The target is tRNA 2-thiouridine synthesizing protein B from Tolumonas: MLHVISSSPFAQTTLQNCLEFMQSDDQLVLVQDAVIATAVDKWSSILGNREVYVLHEDLQARALKAKVGKIITMEGYVDLVVTYGSPLCW

The starting binder is an antibody Fv: VH: EVQLVESGGGLIQPGGSLRLSCVVSGFTVSANFMSWIRQAPGKGLEWVSVIEPGGRTYYADSVKGRFTISRDSSQNTLYLQMNSLRAEDTAVYYCARTTGRDHAWGQGTLVTVSS VL: DIQMTQSPSPLSASVGDRVTITCQASQDVDHMVNWYQQKPGKAPKLLIHDAGKLRAGVPSRFSGSGSGTDFTFTISSLQPEDIATYYCQQHLDYPRTFGGGTKVEIK

Co-folded model of the target and the binder:
């Protein structure tokens, strides 16, 4: 299953809730304000053991550099949706 | 299955205009990243333009202001309008789906810009 | 624009040789480099995406590696059917620039 998080983990608990809900085979994508989780120490440590995708365009728009996760472009995100089906958006 | 068929190439004088078409089957043009890539005879590949699923477009500096990428969802067709053509635009033009890792390319159509 | 500098070009090798092609980006492109094979008269074919991931159906003798600015493409044992021109391309930013290409010939 594909999970998409758009809210900052400093503004909402959605990322925390998603991480507790996810199965080991599930895929996680961070978009919009959620991309900050890959760039700050607290959340980078929590995410570092997971396969996490982060949208390049949203990092670039916020002047952030990811410390963890795999950067994808919008093309790569569309490919994930085609591969794993409609996402569960948090 | 997936096919992309380019047409509209030909011989044109400098300053002229051409419109290339790419008829697509096996997938939806408007749901994909659709690109034009060109190759001058005996030369390498050059990225020209893309239209994203949301309709946003981008161009190489060498064609910006002269070329316009567009699509028609009802005909499942991609277009490249080429204006103010120059000798340097002489190339085979490929239509491609460039969404993620699932690429598909047409056979190309030749555009020759010569006096 | 991100420049992609590809070397060597051209390249001649014998069947069975290990062939290595390099590609250098003018700025950090993370892992966002694709490798294409183009045989004469044909459209390019994607072999490797995101630096080192083989596309389904591509023989295991093809491999890629690298991140940041320095990327390599390797044919572990060159076969006669591998005669082609090979291109790298960065796909992090627009324009999605290509390297100049490496024509591989059998000697």
């Amino acid at each position: 299953m594909l999970h998409v998080i758009s809210s900052s983990p400093f503004a909402q608990t959605t990322l925390q809730n998603c991480l507790e809900f996810m199965q080991s085979d599930d895929q996680l994508v961070l978009v919009q304000d959620a991309v900050i989780a890959t760039a700050v120490d607290k959340w980078s440590s929590i995410l570092g053991n997971r396969e996490v995708y982060v949208l390049h365009e949203d990092l670039q728009a916020r002047a952030l550099k990811a410390k963890v996760g795999k950067i994808i472009t919008m093309e790569g995100y569309v490919d994930l949706v085609v591969t794993y089906g409609s996402p569960l958006c948090w | 299955e997936v096919q992309l068929v380019e047409s509209g190439g030909g011989l044109i004088q400098p300053g002229g205009s051409l419109r290339l078409s790419c008829v697509v089957s096996g997938f939806t043009v408007s749901a994909n990243f659709m690109s034009w890539i060109r190759q001058a005879p005996g030369k390498g590949l050059e990225w020209v333009s893309v239209i994203e699923p949301g309709g946003r477009t981008y161009y190489a500096d060498s064609v910006k202001g002269r070329f316009t990428i567009s699509r028609d969802s009802s005909q499942n067709t991609l277009y490249l309008q080429m204006n103010s053509l120059r000798a340097e635009d002489t190339a085979v033009y490929y239509c491609a789906r460039t969404t993620g890792r699932d690429h598909a390319w047409g056979q190309g159509t030749l555009v020759t810009v010569s006096s | 624009d991100i420049q992609m500098t590809q070397s060597p070009s051209p390249l001649s090798a014998s069947v069975g040789d290990r062939v290595t092609i390099t590609c250098q980006a003018s700025q950090d492109v993370d892992h966002m480099v694709n490798w294409y094979q183009q045989k004469p008269g044909k459209a390019p074919k994607l072999l490797i995406h995101d630096a080192g991931k083989l596309r389904a159906g591509v023989p295991s003798r093809f491999s890629g590696s690298g991140s940041g600015t320095d990327f390599t493409f390797t044919i572990s044992s060159l076969q006669p059917e591998d005669i082609a021109t090979y291109y790298c391309q960065q796909h992090l930013d627009y324009p999605r620039t290509f390297g100049g290409g490496t024509k591989v010939e059998i000697k």

The site comprises helical residues His56, Gln60, Met74, Glu75, Val78, Asp79, Val82 and Thr83, strand residues Lys70 and Ile71, and loop residue Thr73. Target residues have no prefix, while H: and L: mark the antibody's heavy and light chains, each numbered sequentially. All structures and binding effects are computed, not measured. Each mutant is made from and compared with the best design so far, called the template.

## Mutant 1

The starting template has no reliable pose, so its contacts are unknown. What does H:Gly54→Asn/L:Met32→His/L:Asp93→Tyr do?

Predicted binding is reduced. The pose remains too uncertain to show why.

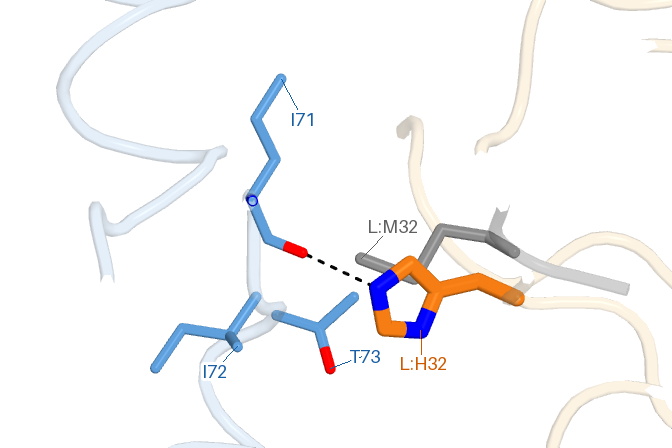
L:Met32→His, with the old side chain gray, the new one orange, and target residues Ile71, Ile72 and Thr73 blue. Here and below, any dashes link polar atoms that lie close in one sampled model; the text follows the consensus of the predictions, so the two can differ.

## Mutant 2

How does H:Phe33→Arg/L:Tyr94→Leu/L:Arg96→Gly fare on the same template?

It underperforms in silico, again without a dependable pose to interpret.

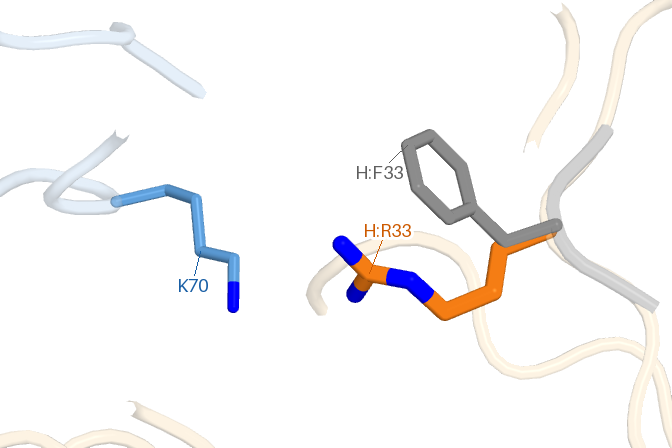
H:Phe33→Arg with Lys70, the old binder superimposed on the new pose.

## Mutant 3

What happens when H:Phe33→Leu/H:Thr98→Arg/L:Arg96→Asp alters charges in both CDR3 loops?

The combination is predicted to weaken binding. No trustworthy contacts emerge to explain this.

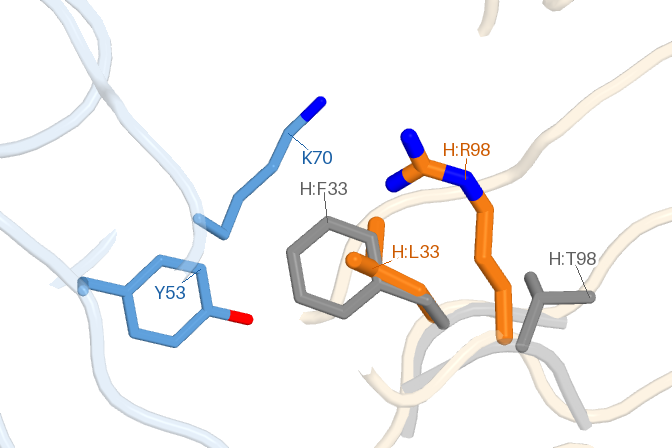
H:Phe33→Leu/H:Thr98→Arg with Tyr53 and Lys70, the old binder overlaid on the new pose.

## Mutant 4

What does L:Asp93→Tyr do by itself?

Predicted binding is reduced, and the starting design remains the template. With the pose unsettled, the cause is unclear.

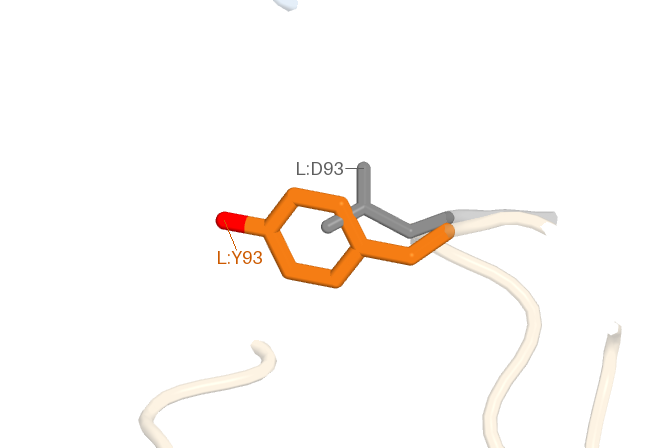
L:Asp93→Tyr, the old binder superimposed on the new pose, with no target residue near enough to draw.

## Mutant 5

How does L:Met32→Leu, a hydrophobic swap in CDR-L1, compare?

It outperforms the start in silico and becomes the template. A pose now emerges, with the leucine grazing Ile71 and Thr73. Its shorter, less flexible side chain may fit more readily, though such light contact is only a partial explanation.

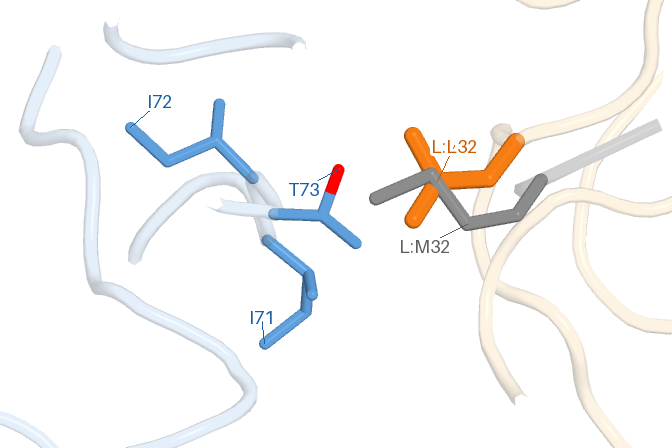
L:Met32→Leu with Ile71, Ile72 and Thr73.

## Mutant 6

H:Asp102 in CDR-H3 makes no consistent target contact. What follows from H:Asp102→Tyr?

Predicted binding is essentially unchanged, so the template stays. The tyrosine rests against Val82, showing that an added contact need not bring a gain.

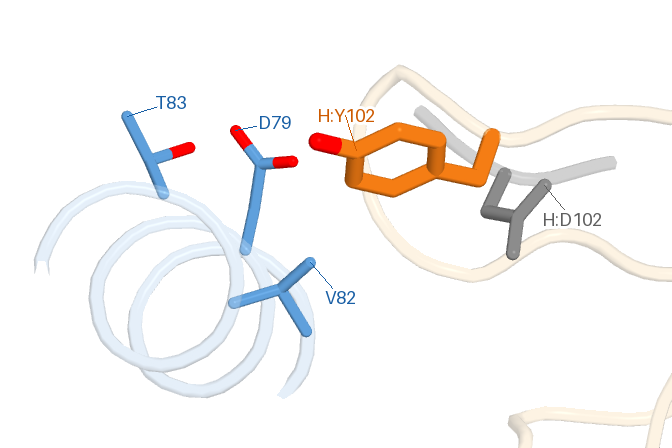
H:Asp102→Tyr with Asp79, Val82 and Thr83.

## Mutant 7

H:Thr99 lies against Val78, while in CDR-L1, L:Asp30 meets Ile71 and L:His31 meets Lys70. What does H:Thr99→Ser/L:Asp30→His/L:His31→Asp do?

It is predicted to strengthen binding, and all three mutations are carried forward. L:His30 keeps the Ile71 contact, and both L:Asp31 and the unmutated L:Asp50 form salt bridges with Lys70. H:Ser99 brushes Asp79, which gains a hydrogen bond from the H:Gly100 backbone but loses its packing with H:Arg101.

Moving the negative charge from a hydrophobic isoleucine toward a positive lysine plausibly helps, although no mutation is tested separately.

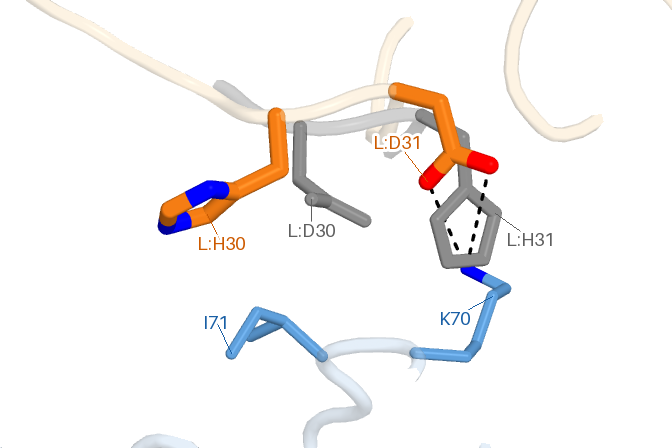
L:Asp30→His/L:His31→Asp with Lys70 and Ile71.

## Mutant 8

H:Thr98 only just reaches Glu75, and H:Asp102 still lacks a steady partner. How does H:Thr98→Ser/H:Asp102→Tyr fare?

Predicted binding is improved, and this becomes the template. H:Ser98 still skims Glu75, while H:Tyr102 lies against Asp79 and Val82 and hydrogen-bonds to Thr83. Asp79 also gains hydrogen bonds from H:Ser99 and the H:Arg101 backbone.

The tyrosine alone makes no difference in mutant 6, so any benefit probably depends on its surroundings. The smaller serines may let the loop settle around Asp79.

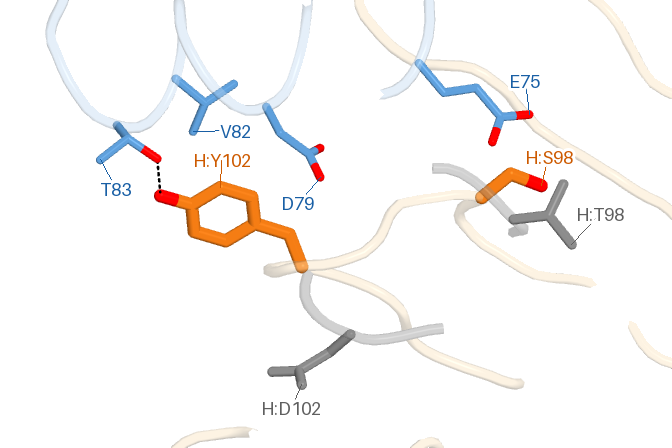
H:Thr98→Ser/H:Asp102→Tyr with Glu75, Asp79, Val82 and Thr83.

## Mutant 9

L:Arg55 has no lasting target contact, and L:Asp93 in CDR-L3 hydrogen-bonds to His56. What is the effect of L:Arg55→Gln/L:Asp93→Tyr?

The mutant roughly matches the template in silico and is not kept. L:Tyr93 packs against His56, perhaps compensating for the lost hydrogen bond. Its different showing in mutant 4 suggests that context matters here too.

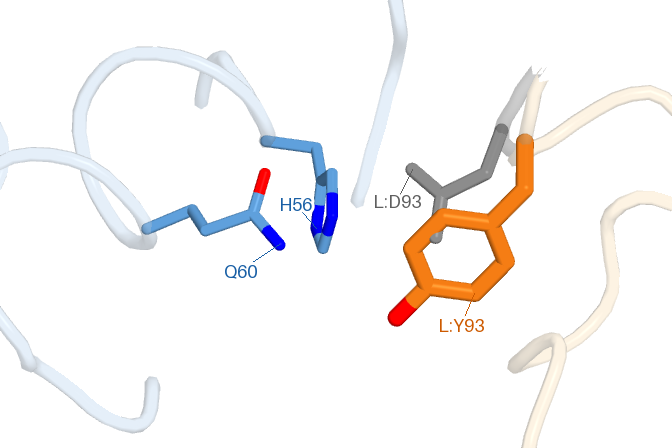
L:Asp93→Tyr with His56 and Gln60.

## Mutant 10

H:Ser98 grazes Glu75, and L:Lys53 in CDR-L2 sits near the similarly charged Lys70. What comes of H:Ser98→Val/L:Lys53→Arg?

Predicted binding is about the same, and the template stays. H:Val98 packs against Glu75, L:Arg53 forms a salt bridge with Glu51, and both L:Arg53 and L:Asp50 press against Lys70. Arginine keeps a positive charge beside Lys70, which may limit the value of these contacts.

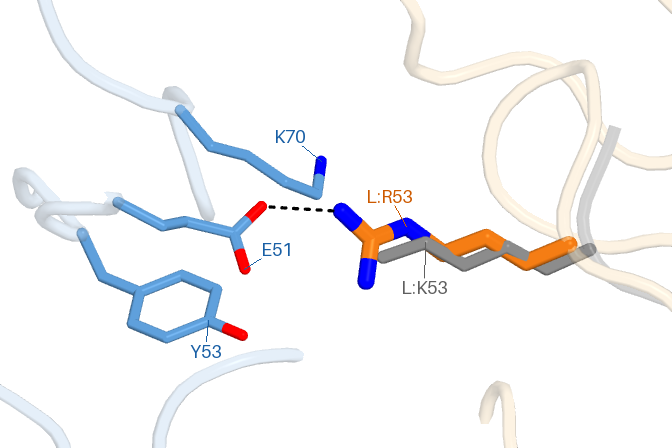
L:Lys53→Arg with Glu51, Tyr53 and Lys70.

## Mutant 11

H:His103 has no regular target partner, while L:Leu32 lightly touches Lys70, Ile71 and Thr73. How does H:His103→Pro/L:Leu32→Asn compare?

It is predicted to weaken binding greatly. L:Asn32 hydrogen-bonds to the Ile71 backbone, but Lys70 loses its packing with L:Asp31 and its salt bridge with L:Asp50. The polar asparagine may displace its neighbors, or proline may distort the base of CDR-H3.

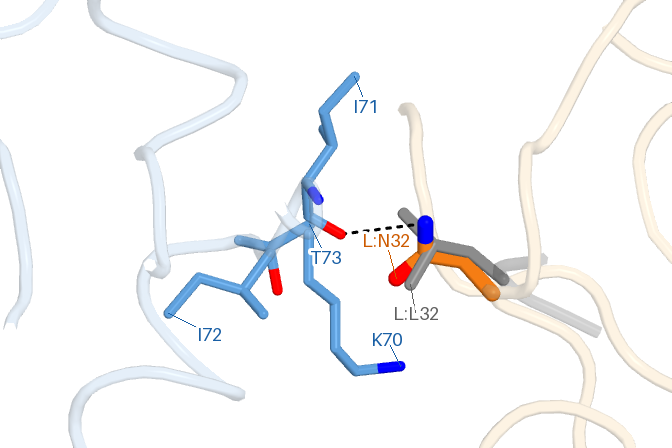
L:Leu32→Asn with Lys70, Ile71, Ile72 and Thr73.

## Mutant 12

H:Ser30 makes no stable contact, H:Ser98 skims Glu75, and L:His30 rests on Ile71. What does H:Ser30→Asn/H:Ser98→Thr/L:His30→Asp do?

Predicted binding is sharply reduced. H:Thr98 still skims Glu75, and L:Asp30 only brushes Lys70 and Ile71. Asp79 gains packing with H:Arg101 but loses its hydrogen bonds to H:Ser99 and the backbones of H:Gly100 and H:Arg101.

Losing those bonds is a likely cause. Threonine's bulk alone is a poor explanation, since mutant 10 tolerates the similarly sized valine.

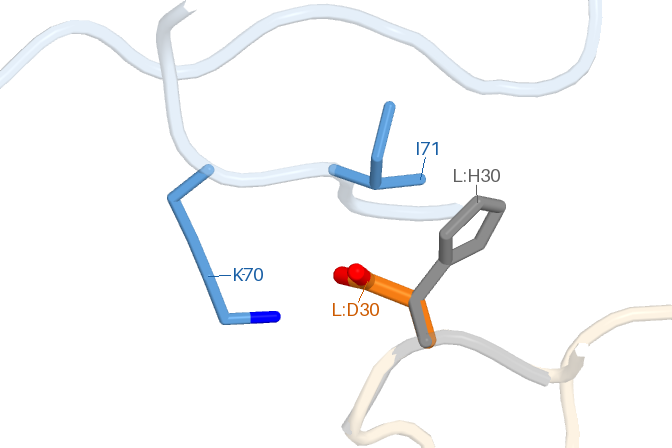
L:His30→Asp with Lys70 and Ile71.

## Mutant 13

H:Phe33 in CDR-H1 covers Met74, Glu75 and Val78, and L:Asp50 forms a salt bridge with Lys70. What happens with H:Phe33→Tyr/L:Asp50→Ser?

This pair underperforms in silico. The tyrosine keeps the same partners, but L:Ser50 scarcely reaches Lys70. That lysine also loses its packing with L:Asp31 and is no longer near L:Lys53. The missing salt bridge probably matters, though a cost from tyrosine's hydroxyl cannot be excluded.

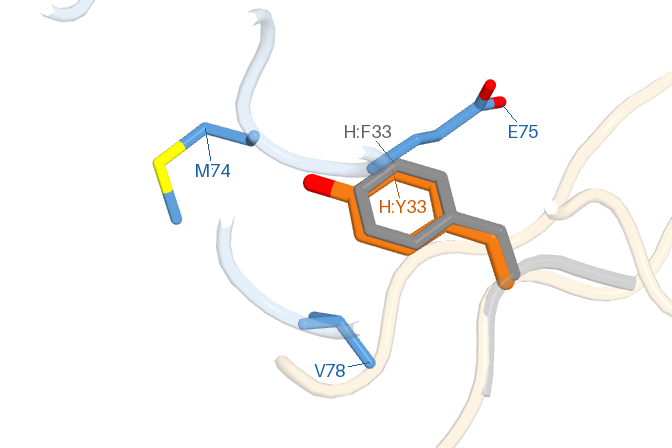
H:Phe33→Tyr with Met74, Glu75 and Val78.

## Mutant 14

H:Asn32 grazes Val78, H:Phe33 covers Met74, Glu75 and Val78, and H:Tyr102 engages Asp79, Val82 and Thr83. How does H:Asn32→Met/H:Phe33→Arg/H:Tyr102→Ala fare?

Predicted binding is greatly reduced, and the antibody can no longer be placed reliably. Removing both aromatic rings probably strips the helix of packing, and arginine is unlikely to suit its hydrophobic face.

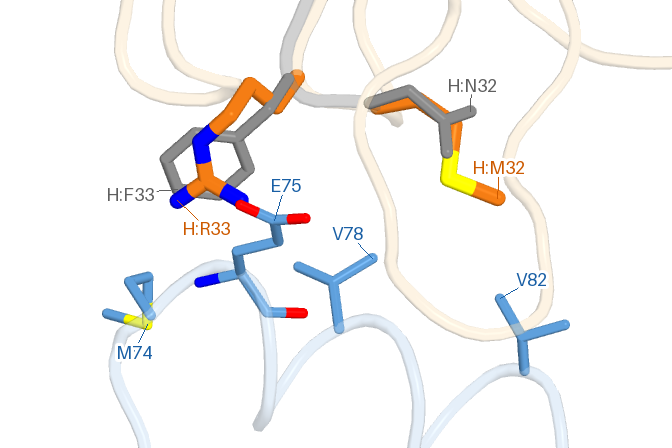
H:Asn32→Met/H:Phe33→Arg with Met74, Glu75, Val78 and Val82.

## Mutant 15

L:His30 contacts Ile71, L:Leu92 lies against His56, and L:Arg96 forms a salt bridge with Glu75. What does L:His30→Trp/L:Leu92→Trp/L:Arg96→Tyr do?

It underperforms in silico by a wide margin. Both tryptophans pack against Ile71, L:Trp92 also meets His56, and L:His91 gains a hydrogen bond to Glu75. L:Lys53 is no longer close to Lys70. However, L:Tyr96 hardly reaches Glu75, and L:Asp93 loses its hydrogen bond to His56. The lost salt bridge, or crowding by the large rings, may outweigh the gains.

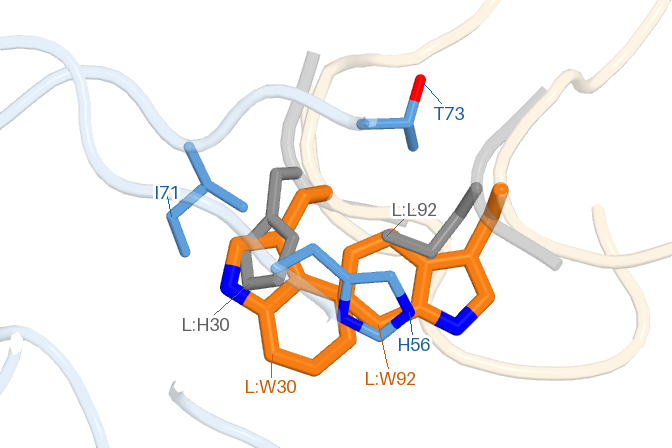
L:His30→Trp/L:Leu92→Trp with His56, Ile71 and Thr73.

## What the predictions favor

Mutant 8 is the best design overall, with a confidently modelled interface and far better predicted binding than the start. It carries H:Thr98→Ser/H:Thr99→Ser/H:Asp102→Tyr and L:Asp30→His/L:His31→Asp/L:Met32→Leu.

Its sequence is: VH: EVQLVESGGGLIQPGGSLRLSCVVSGFTVSANFMSWIRQAPGKGLEWVSVIEPGGRTYYADSVKGRFTISRDSSQNTLYLQMNSLRAEDTAVYYCARSSGRYHAWGQGTLVTVSS VL: DIQMTQSPSPLSASVGDRVTITCQASQDVHDLVNWYQQKPGKAPKLLIHDAGKLRAGVPSRFSGSGSGTDFTFTISSLQPEDIATYYCQQHLDYPRTFGGGTKVEIK

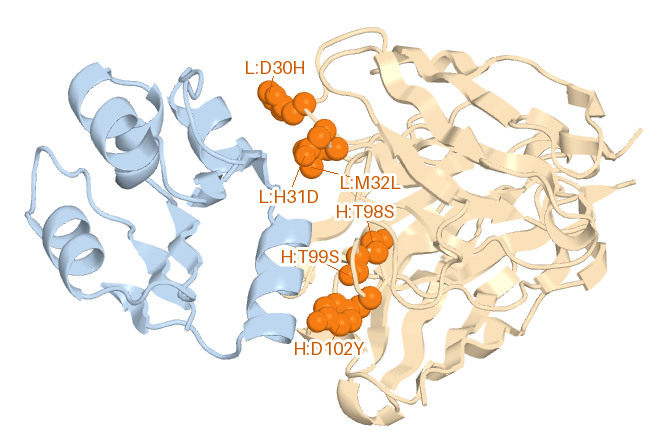
The final complex, with the target pale blue, the binder pale orange, and side chains that differ from the start as orange spheres.

On the heavy chain, the predictions favor aromatic rings along the target helix: H:Phe33 over Met74 and Val78, and H:Tyr102 at Val82 and Thr83. They also favor a CDR-H3 that hydrogen-bonds to Asp79 through the small, polar H:Ser99 and the backbone that follows it.

On the light chain, they favor complementary charges, with L:Asp31 and L:Asp50 at Lys70 and L:Arg96 at Glu75. Moderately sized side chains supply the packing, with L:His30 and L:Leu32 near Ile71 and L:Leu92 on His56. In the established interface, L:Asp93 appears able to trade its hydrogen bond for aromatic packing.

The predictions disfavor combinations that break the salt bridges, disturb the hydrogen bonds to Asp79 or remove the heavy-chain rings, and new contacts elsewhere should not be expected to make up the loss.